Researcher: The target is the PDZ domain of bovine harmonin, and the binder is a nanobody. Which surface does the binder cover at the start, and what holds it there? These are the two sequences, each numbered straight along the chain rather than by an antibody scheme.
Target, harmonin PDZ domain: DVRLLRVKKEGALDLALEGGVDSPIGKVVVSAVYEGGAAERHGGIVKGDEIMAINGKIVTDYTLAEAEAALQKAWNQGDWIDLVV
Starting nanobody, the first reference: QVQLQESGGGLVQPGGSLRLSCIASGRTSSIALAGWFRQVPGKERTFVSGIRWDTGTTYYVNSVKGRFTISRDRAKNTVYLQMNSLKPEDTAVYYCAALLDGERENYWGQGTQVTVSS

Modeller: It covers a mostly greasy strand edge with a few charges and a polar rim. At the centre is the target strand Arg3-Leu4-Leu5-Arg6, with Val2 just before it and the strand residues Asp82 and Val84 close by. One side of the site is the loop with Asn55, Gly56 and Ile58; another is His42 and Gly43.

On the binder, framework residues Phe37, Arg45 and Phe47 cover Val2, Arg3, Leu4, Ile58 and Val84. Leu33 in CDR1 touches the target's Leu4 and Asp82. In CDR2, Tyr59 lies on Asn55 and Gly56, while Arg52 forms a salt bridge with Asp82 but sits near the like-charged Arg6. In CDR3, Leu99 covers Leu4, Leu5 and Arg6, and the side chains of Arg104 and Asn106 hydrogen-bond to the backbone of Gly43 and Leu4. All of this is computed, not measured, and the predicted effects on binding may be mistaken.

Researcher: Start with that CDR2 arginine. True or false: R52Y would cost the binder some of its predicted binding to the target.

Modeller: False; the variant is predicted to gain binding, and it becomes the reference. Arg52 had a salt bridge with Asp82 and an unfavourable neighbour in Arg6. Tyr52 still reaches Asp82, now through a hydrogen bond and packing, and its side chain also hydrogen-bonds to the backbone of Gly56. A likely reason is that tyrosine keeps a polar link to Asp82 without placing a positive charge near Arg6. Nearby, Tyr59 trades its contact with Asn55 for one with Ala53.

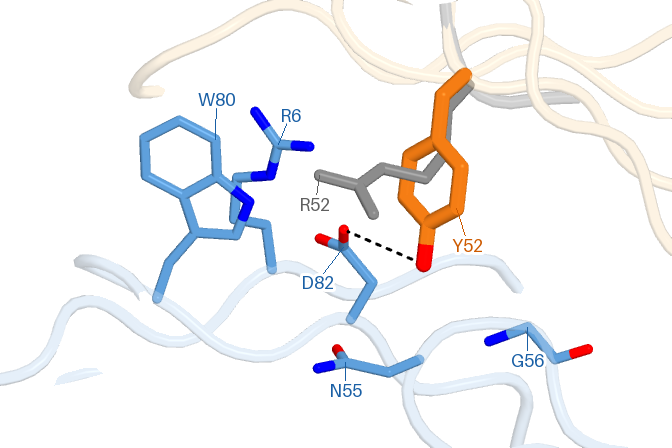
R52Y in close-up, with the old side chain in gray, the new one in orange and the target's Arg6, Asn55, Gly56, Trp80 and Asp82 in blue. Here and below, any dashes link polar atoms that lie close in one sampled model; the text follows the consensus of the predictions, so the two can differ.

Researcher: Leu33 in CDR1 now packs against the target's Asp82. Could you check for me whether L33I gives the target a stronger predicted partner than the reference?

Modeller: No, a much weaker one is predicted, so the reference stays. The model finds no reliable placement for this variant, which means there are no new contacts to compare. Isoleucine is as greasy as leucine but branches closer to the backbone, so shape may matter here; the contacts alone don't settle it.

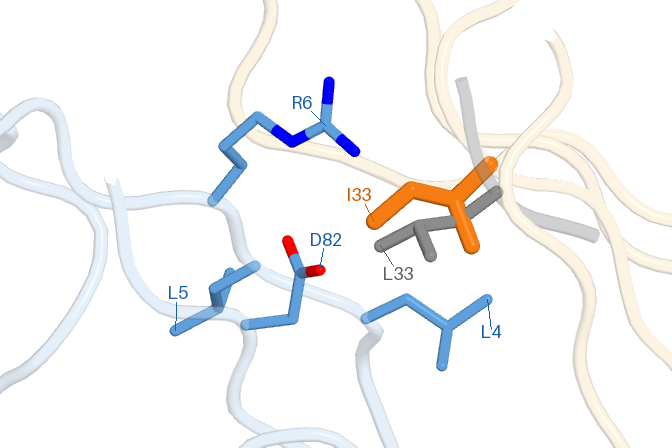
L33I in close-up, with the target's Leu4, Leu5, Arg6 and Asp82.

Researcher: The next variant has two CDR3 mutations, L99G and N106T. Leu99 covers Leu4, Leu5 and Arg6 of the target, and Asn106 holds on to Leu4. What is the expected binding outcome of the pair?

Modeller: Probably severely diminished binding; the reference is kept. Leu99 loses its whole side chain, and Asn106 gives way to a smaller residue, so the likely cost is lost contact along the Leu4 strand. The model no longer settles on a dependable pose, and the two mutations can't be told apart from this result.

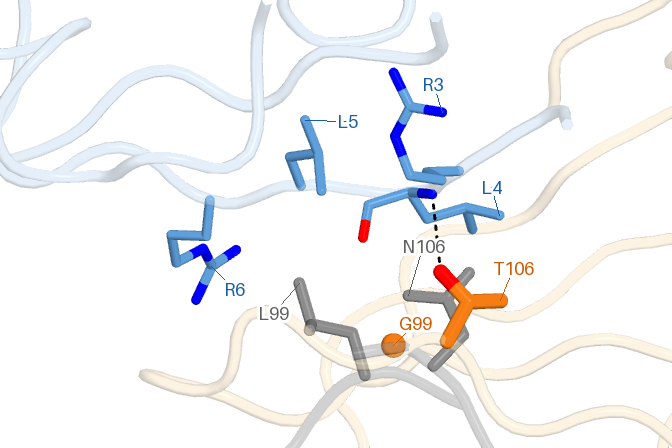
N106T and L99G in close-up, with the target's Arg3, Leu4, Leu5 and Arg6.

Researcher: Now Asn106 alone. I'm curious whether N106D leaves the target bound more firmly, by prediction, than the reference does.

Modeller: No, less firmly, by a plain margin in the prediction, and the reference doesn't change. Asn106 both packs on Leu4 and hydrogen-bonds to its backbone. Asp106 keeps the hydrogen bond but loses the packing. Leu99 also loses its contact with Leu4, and Arg104 its packing on Gly43. Asparagine and aspartate are nearly the same size, so the added negative charge is the likely culprit.

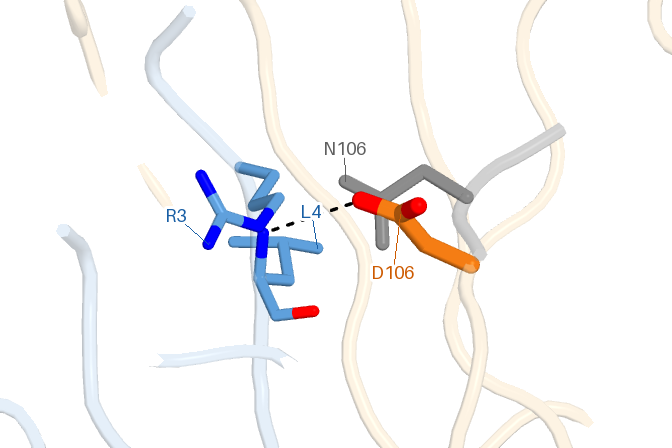
N106D in close-up, with the target's Arg3 and Leu4.

Researcher: Another double variant: G35S in CDR1 with D101G in CDR3. In the reference, Gly35 makes slight contact with the target's Leu4, and Asp101 makes slight contact with Arg6. Should I expect the pair to boost binding?

Modeller: No, expect a steep decline; the reference holds. There is no trustworthy pose for the variant. D101G removes a negative charge near the positive Arg6, which may contribute, but G35S could matter as much, and nothing here separates them.

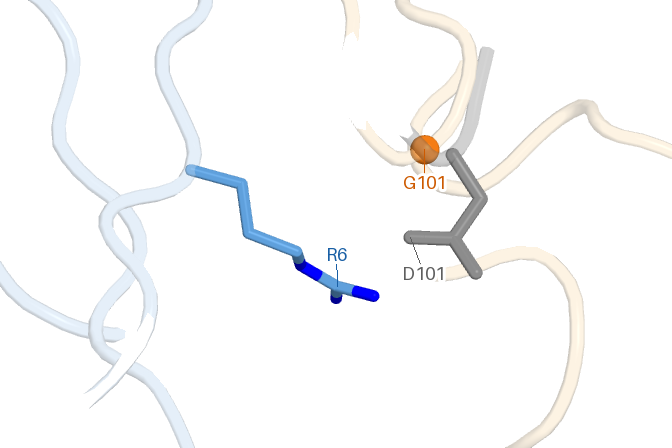
D101G in close-up beside the target's Arg6, with the variant laid onto the earlier design's pose.

Researcher: Glu105, also in CDR3, has no steady contact with the target. Classify the E105D variant as affinity-enhancing, affinity-reducing or neutral toward the target.

Modeller: Affinity-enhancing, by prediction, and it is the new reference. Asp105 makes no steady contact with the target either, and no neighbouring contact changes. The mutation keeps the negative charge and shortens the side chain, but the contacts don't explain the gain.

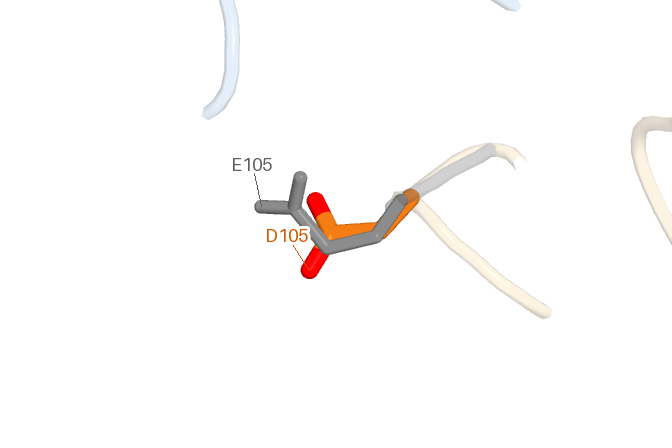
E105D in close-up; no target residue is close enough to be drawn.

Researcher: Two mutations again, Y52T in CDR2 and N106L in CDR3. True or false: together they would cost the binder some of its predicted binding.

Modeller: True, and the predicted loss is large, so the reference stays. Tyr52 bonds to and packs on Asp82, while Asn106 does the same with Leu4, bonding there to the backbone. Threonine is smaller than tyrosine, and leucine can't hydrogen-bond through its side chain, so both anchors are probably weakened. No confident arrangement emerges, and the blame can't be divided from this variant alone.

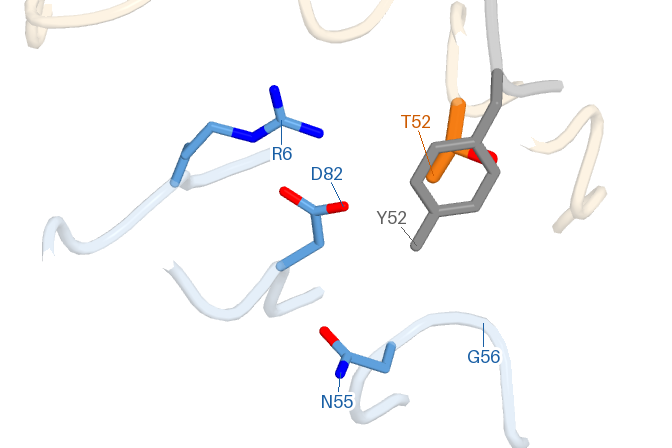
Y52T in close-up, with the target's Arg6, Asn55, Gly56 and Asp82.

Researcher: What about a longer side chain with the same amide group? Could you check for me whether N106Q gives the target a stronger predicted partner than the reference?

Modeller: No, a far weaker one, and the reference is unchanged. Glutamine has asparagine's chemistry plus one more carbon, yet the model can't place the variant reliably. The inference is that this spot beside Leu4 is sensitive to length as well as polarity.

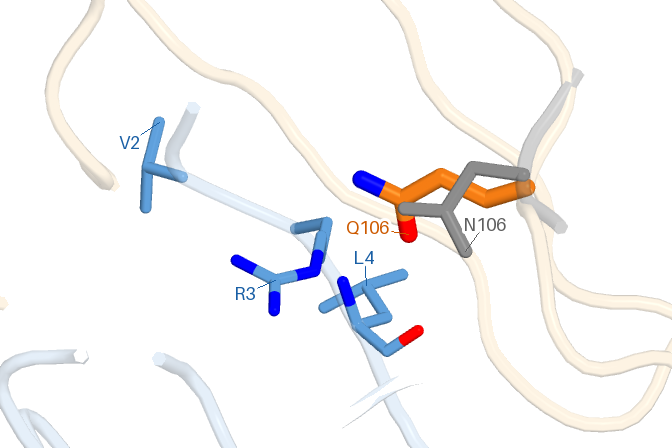
N106Q in close-up, laid onto the earlier design's pose, with the target's Val2, Arg3 and Leu4.

Researcher: Asp101 still only grazes the target's Arg6. What is the expected binding outcome of D101E?

Modeller: Probably much diminished binding, which leaves the reference in place. The negative charge opposite Arg6 is kept, so charge alone can't account for the drop. The extra length of glutamate is the likelier problem, though without a dependable pose that remains a guess.

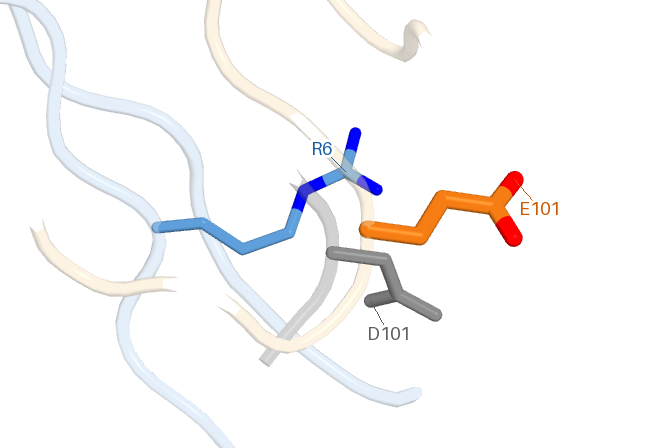
D101E in close-up, with the target's Arg6.

Researcher: Next, Y59R in CDR2 together with R104L in CDR3. Tyr59 packs on the target's Gly56 and Val84; Arg104 packs on His42, Gly43 and Gly44, and its side chain hydrogen-bonds to the Gly43 backbone. I'd like to know whether this pair leaves the target bound more firmly, by prediction.

Modeller: No, far less firmly, and the reference remains. An aromatic side chain is replaced by a charged one at 59, and leucine at 104 can't make the hydrogen bond that arginine made. Either change could plausibly hurt. The model offers no sound pose, so their shares are unknown.

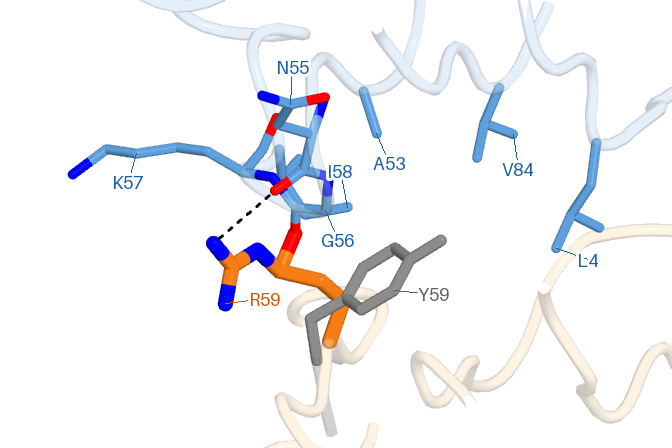
Y59R in close-up, with the target's Leu4, Ala53, Asn55, Gly56, Lys57, Ile58 and Val84.

Researcher: Back to CDR1, with L33Q, plus T57N in CDR2. Leu33 packs on Asp82, and Thr57 has no steady contact with the target. Should I expect this pair to boost binding?

Modeller: Yes, a boost is likely, and the pair becomes the reference. Gln33 now packs on Leu4 instead of Asp82, while Asn57 still touches nothing steadily. Elsewhere, Tyr59 adds packing on Ile58, and Asp101 forms a salt bridge with Arg6. That pairing of opposite charges may help explain the gain, but the credit can't be assigned to either mutation.

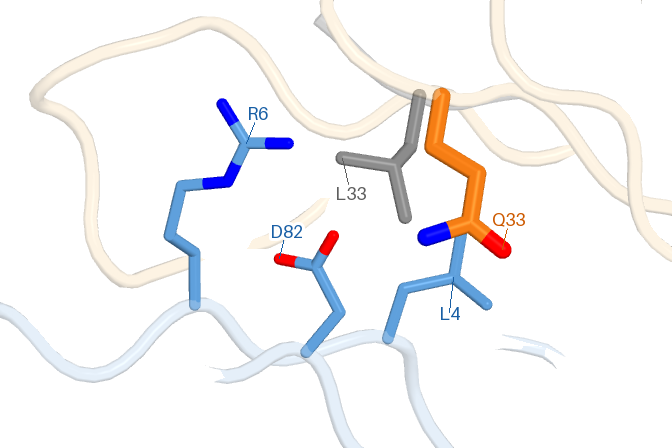
L33Q in close-up, with the target's Leu4, Arg6 and Asp82.

Researcher: Tyrosine worked at position 52, so try it at 33, where Gln33 packs on Leu4. Classify Q33Y as affinity-enhancing, affinity-reducing or neutral toward the target.

Modeller: Affinity-reducing, and strongly so in the prediction; the reference stays. Tyrosine is much bulkier than glutamine, and this part of the interface may lack room for it. The variant has no reliable pose to confirm that.

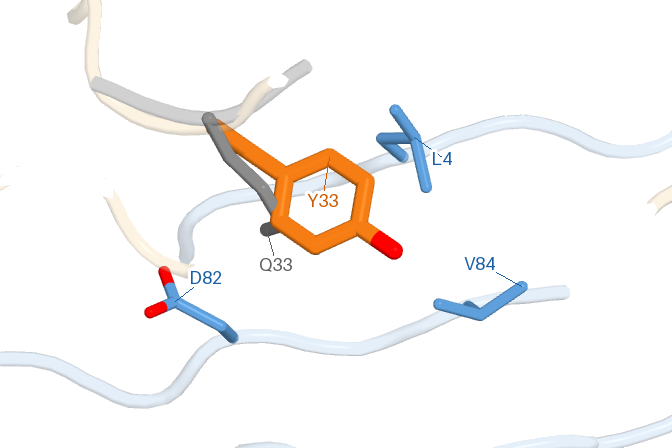
Q33Y in close-up, with the target's Leu4, Asp82 and Val84.

Researcher: N106L has only appeared alongside another mutation. True or false: on its own, N106L would cost the binder some of its predicted binding.

Modeller: True, and again the expected loss is large, so the reference is kept. Asn106 packs on Arg3 and Leu4 and hydrogen-bonds to the Leu4 backbone. Leucine is similar in size but can't make that bond, which is the probable reason. The earlier pair with Y52T therefore contained at least one mutation that is harmful by itself in this later reference.

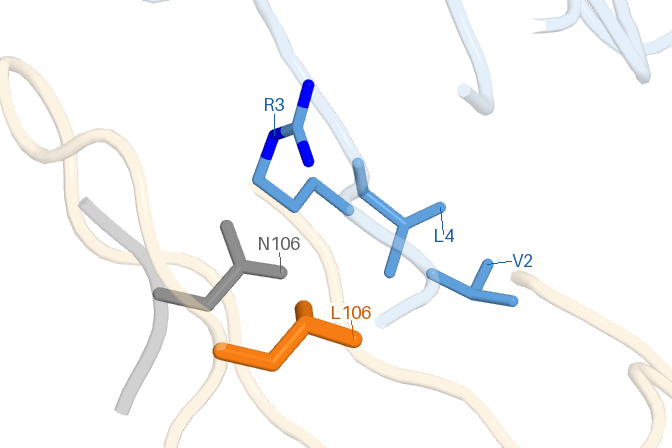
N106L in close-up, with the target's Val2, Arg3 and Leu4.

Researcher: Now Y52G in CDR2 with R104E in CDR3. Tyr52 packs on Gly56 and Asp82 and bonds to the Gly56 backbone; Arg104 holds His42, Gly43 and Gly44. Could you check for me whether the pair makes a stronger predicted partner than the reference?

Modeller: No, a far weaker one, and the reference stands. Glycine removes the whole tyrosine side chain, and glutamate reverses the charge at 104, so contacts at two edges of the site are probably lost together. No pose is dependable, and the damage can't be apportioned.

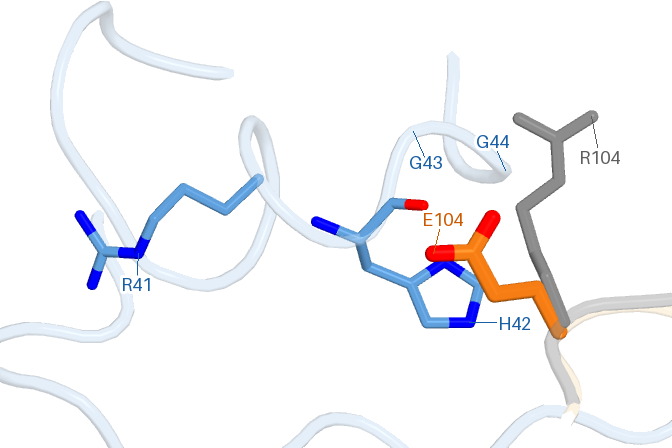
R104E in close-up, laid onto the earlier design's pose, with the target's Arg41, His42, Gly43 and Gly44.

Researcher: A milder change at the same CDR2 position, then. What is the expected binding outcome of Y52Q?

Modeller: Probably diminished binding, plainly but not drastically; the reference is unchanged. Gln52 hydrogen-bonds to Asp82 but gives up the bond to the Gly56 backbone and the packing on Gly56 and Asp82. There are gains nearby: Ala32 packs on Arg6, and Gln33 packs on Asp82 and bonds to the Leu5 backbone. They don't seem to make up for the lost aromatic ring.

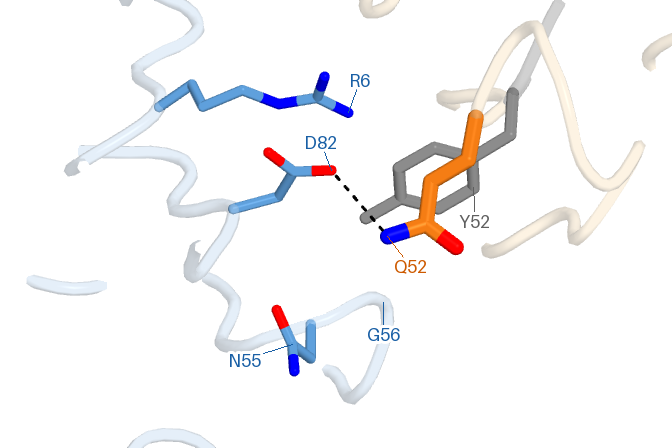
Y52Q in close-up, with the target's Arg6, Asn55, Gly56 and Asp82.

Researcher: Consider Q33K in CDR1 with D101L in CDR3. Gln33 packs on Leu4, and Asp101 has its salt bridge with Arg6. Would this pair leave the target bound more firmly, by prediction, than the reference does?

Modeller: No, much less firmly, so the reference holds. Leucine can't pair with the charge on Arg6, and lysine brings another positive charge to the binder. Losing the salt bridge is a reasonable suspect, but the pair has no reliable pose, and neither mutation is isolated.

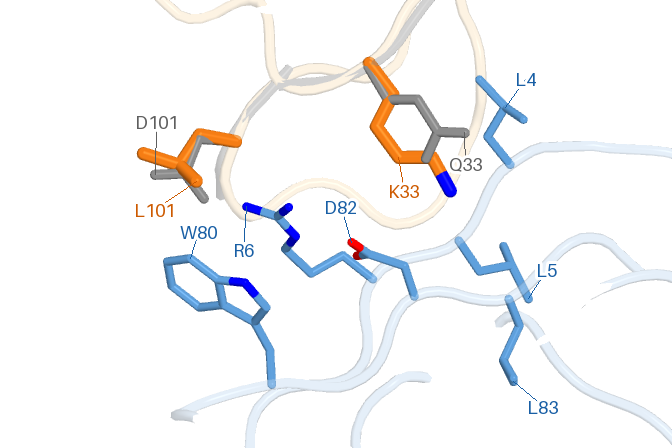
Q33K and D101L in close-up, laid onto the earlier design's pose, with the target's Leu4, Leu5, Arg6, Trp80, Asp82 and Leu83.

Researcher: Leu99 packs on Leu4, Leu5 and Arg6. Should I expect L99F, a larger greasy side chain, to boost binding?

Modeller: No, expect a plain decline, and the reference stays. Phe99 touches the same three target residues, so its own contacts don't explain the result. The one listed loss is Arg104's packing on Gly44. Phenylalanine's extra bulk may disturb the fit of CDR3, but that is only an inference.

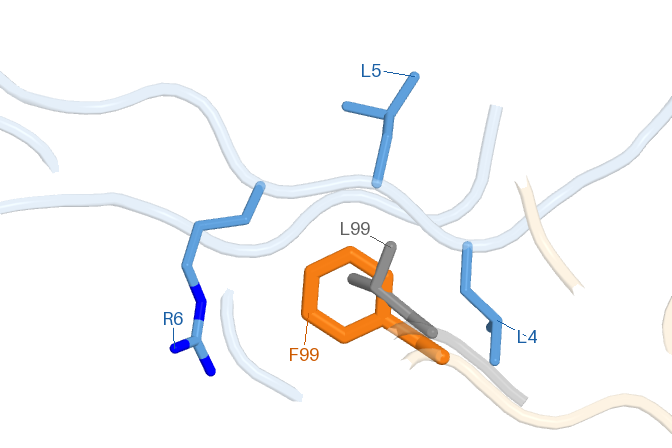
L99F in close-up, with the target's Leu4, Leu5 and Arg6.

Researcher: Which design is the overall best, then?

Modeller: The reference carrying R52Y, E105D, L33Q and T57N. It is predicted to bind far better than the starting nanobody.
Best design: QVQLQESGGGLVQPGGSLRLSCIASGRTSSIAQAGWFRQVPGKERTFVSGIYWDTGNTYYVNSVKGRFTISRDRAKNTVYLQMNSLKPEDTAVYYCAALLDGERDNYWGQGTQVTVSS

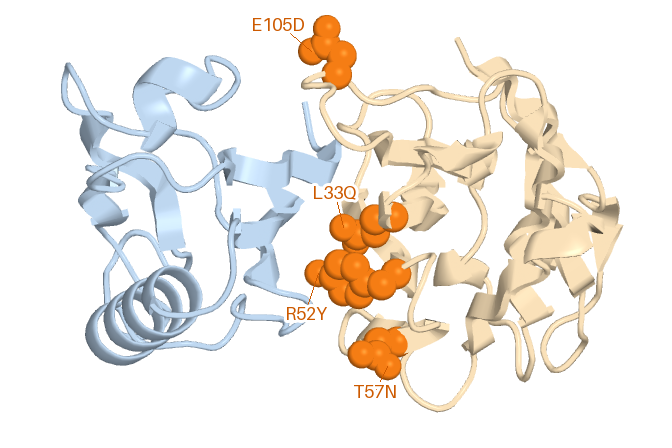
The whole final complex, with the target in pale blue, the binder in pale orange and the side chains that differ from the start as orange spheres.

Researcher: What does this target want from a binder?

Modeller: The predictions favor a close fit along the Arg3-to-Arg6 strand, with polar anchors around it. Position 106 is the clearest case: asparagine packs on Arg3 and Leu4 and bonds to the Leu4 backbone. Aspartate is worse there, and leucine and glutamine are far worse, so avoid changing its charge, polarity or length. At 99, leucine suits Leu4, Leu5 and Arg6 better than phenylalanine; glycine failed only in company with N106T.

Position 52 favors tyrosine, which serves both Gly56 and Asp82. Arginine and glutamine both do less well, while threonine and glycine were tried only in pairs. At 101, keep the short, negative aspartate facing Arg6, since even glutamate is predicted to be far worse. Position 33 is touchy: isoleucine and tyrosine both fare badly, and glutamine is favored, though it arrived with T57N.

Arg104, which holds His42, Gly43 and Gly44, and Tyr59, which packs on Ala53, Gly56, Ile58 and Val84, look worth keeping, but they were changed only in pairs. Phe37, Arg45, Phe47 and Trp108 also touch the target and remain untested. Finally, E105D is a reminder that a residue without steady contacts can still shift the prediction, for reasons the contacts don't show.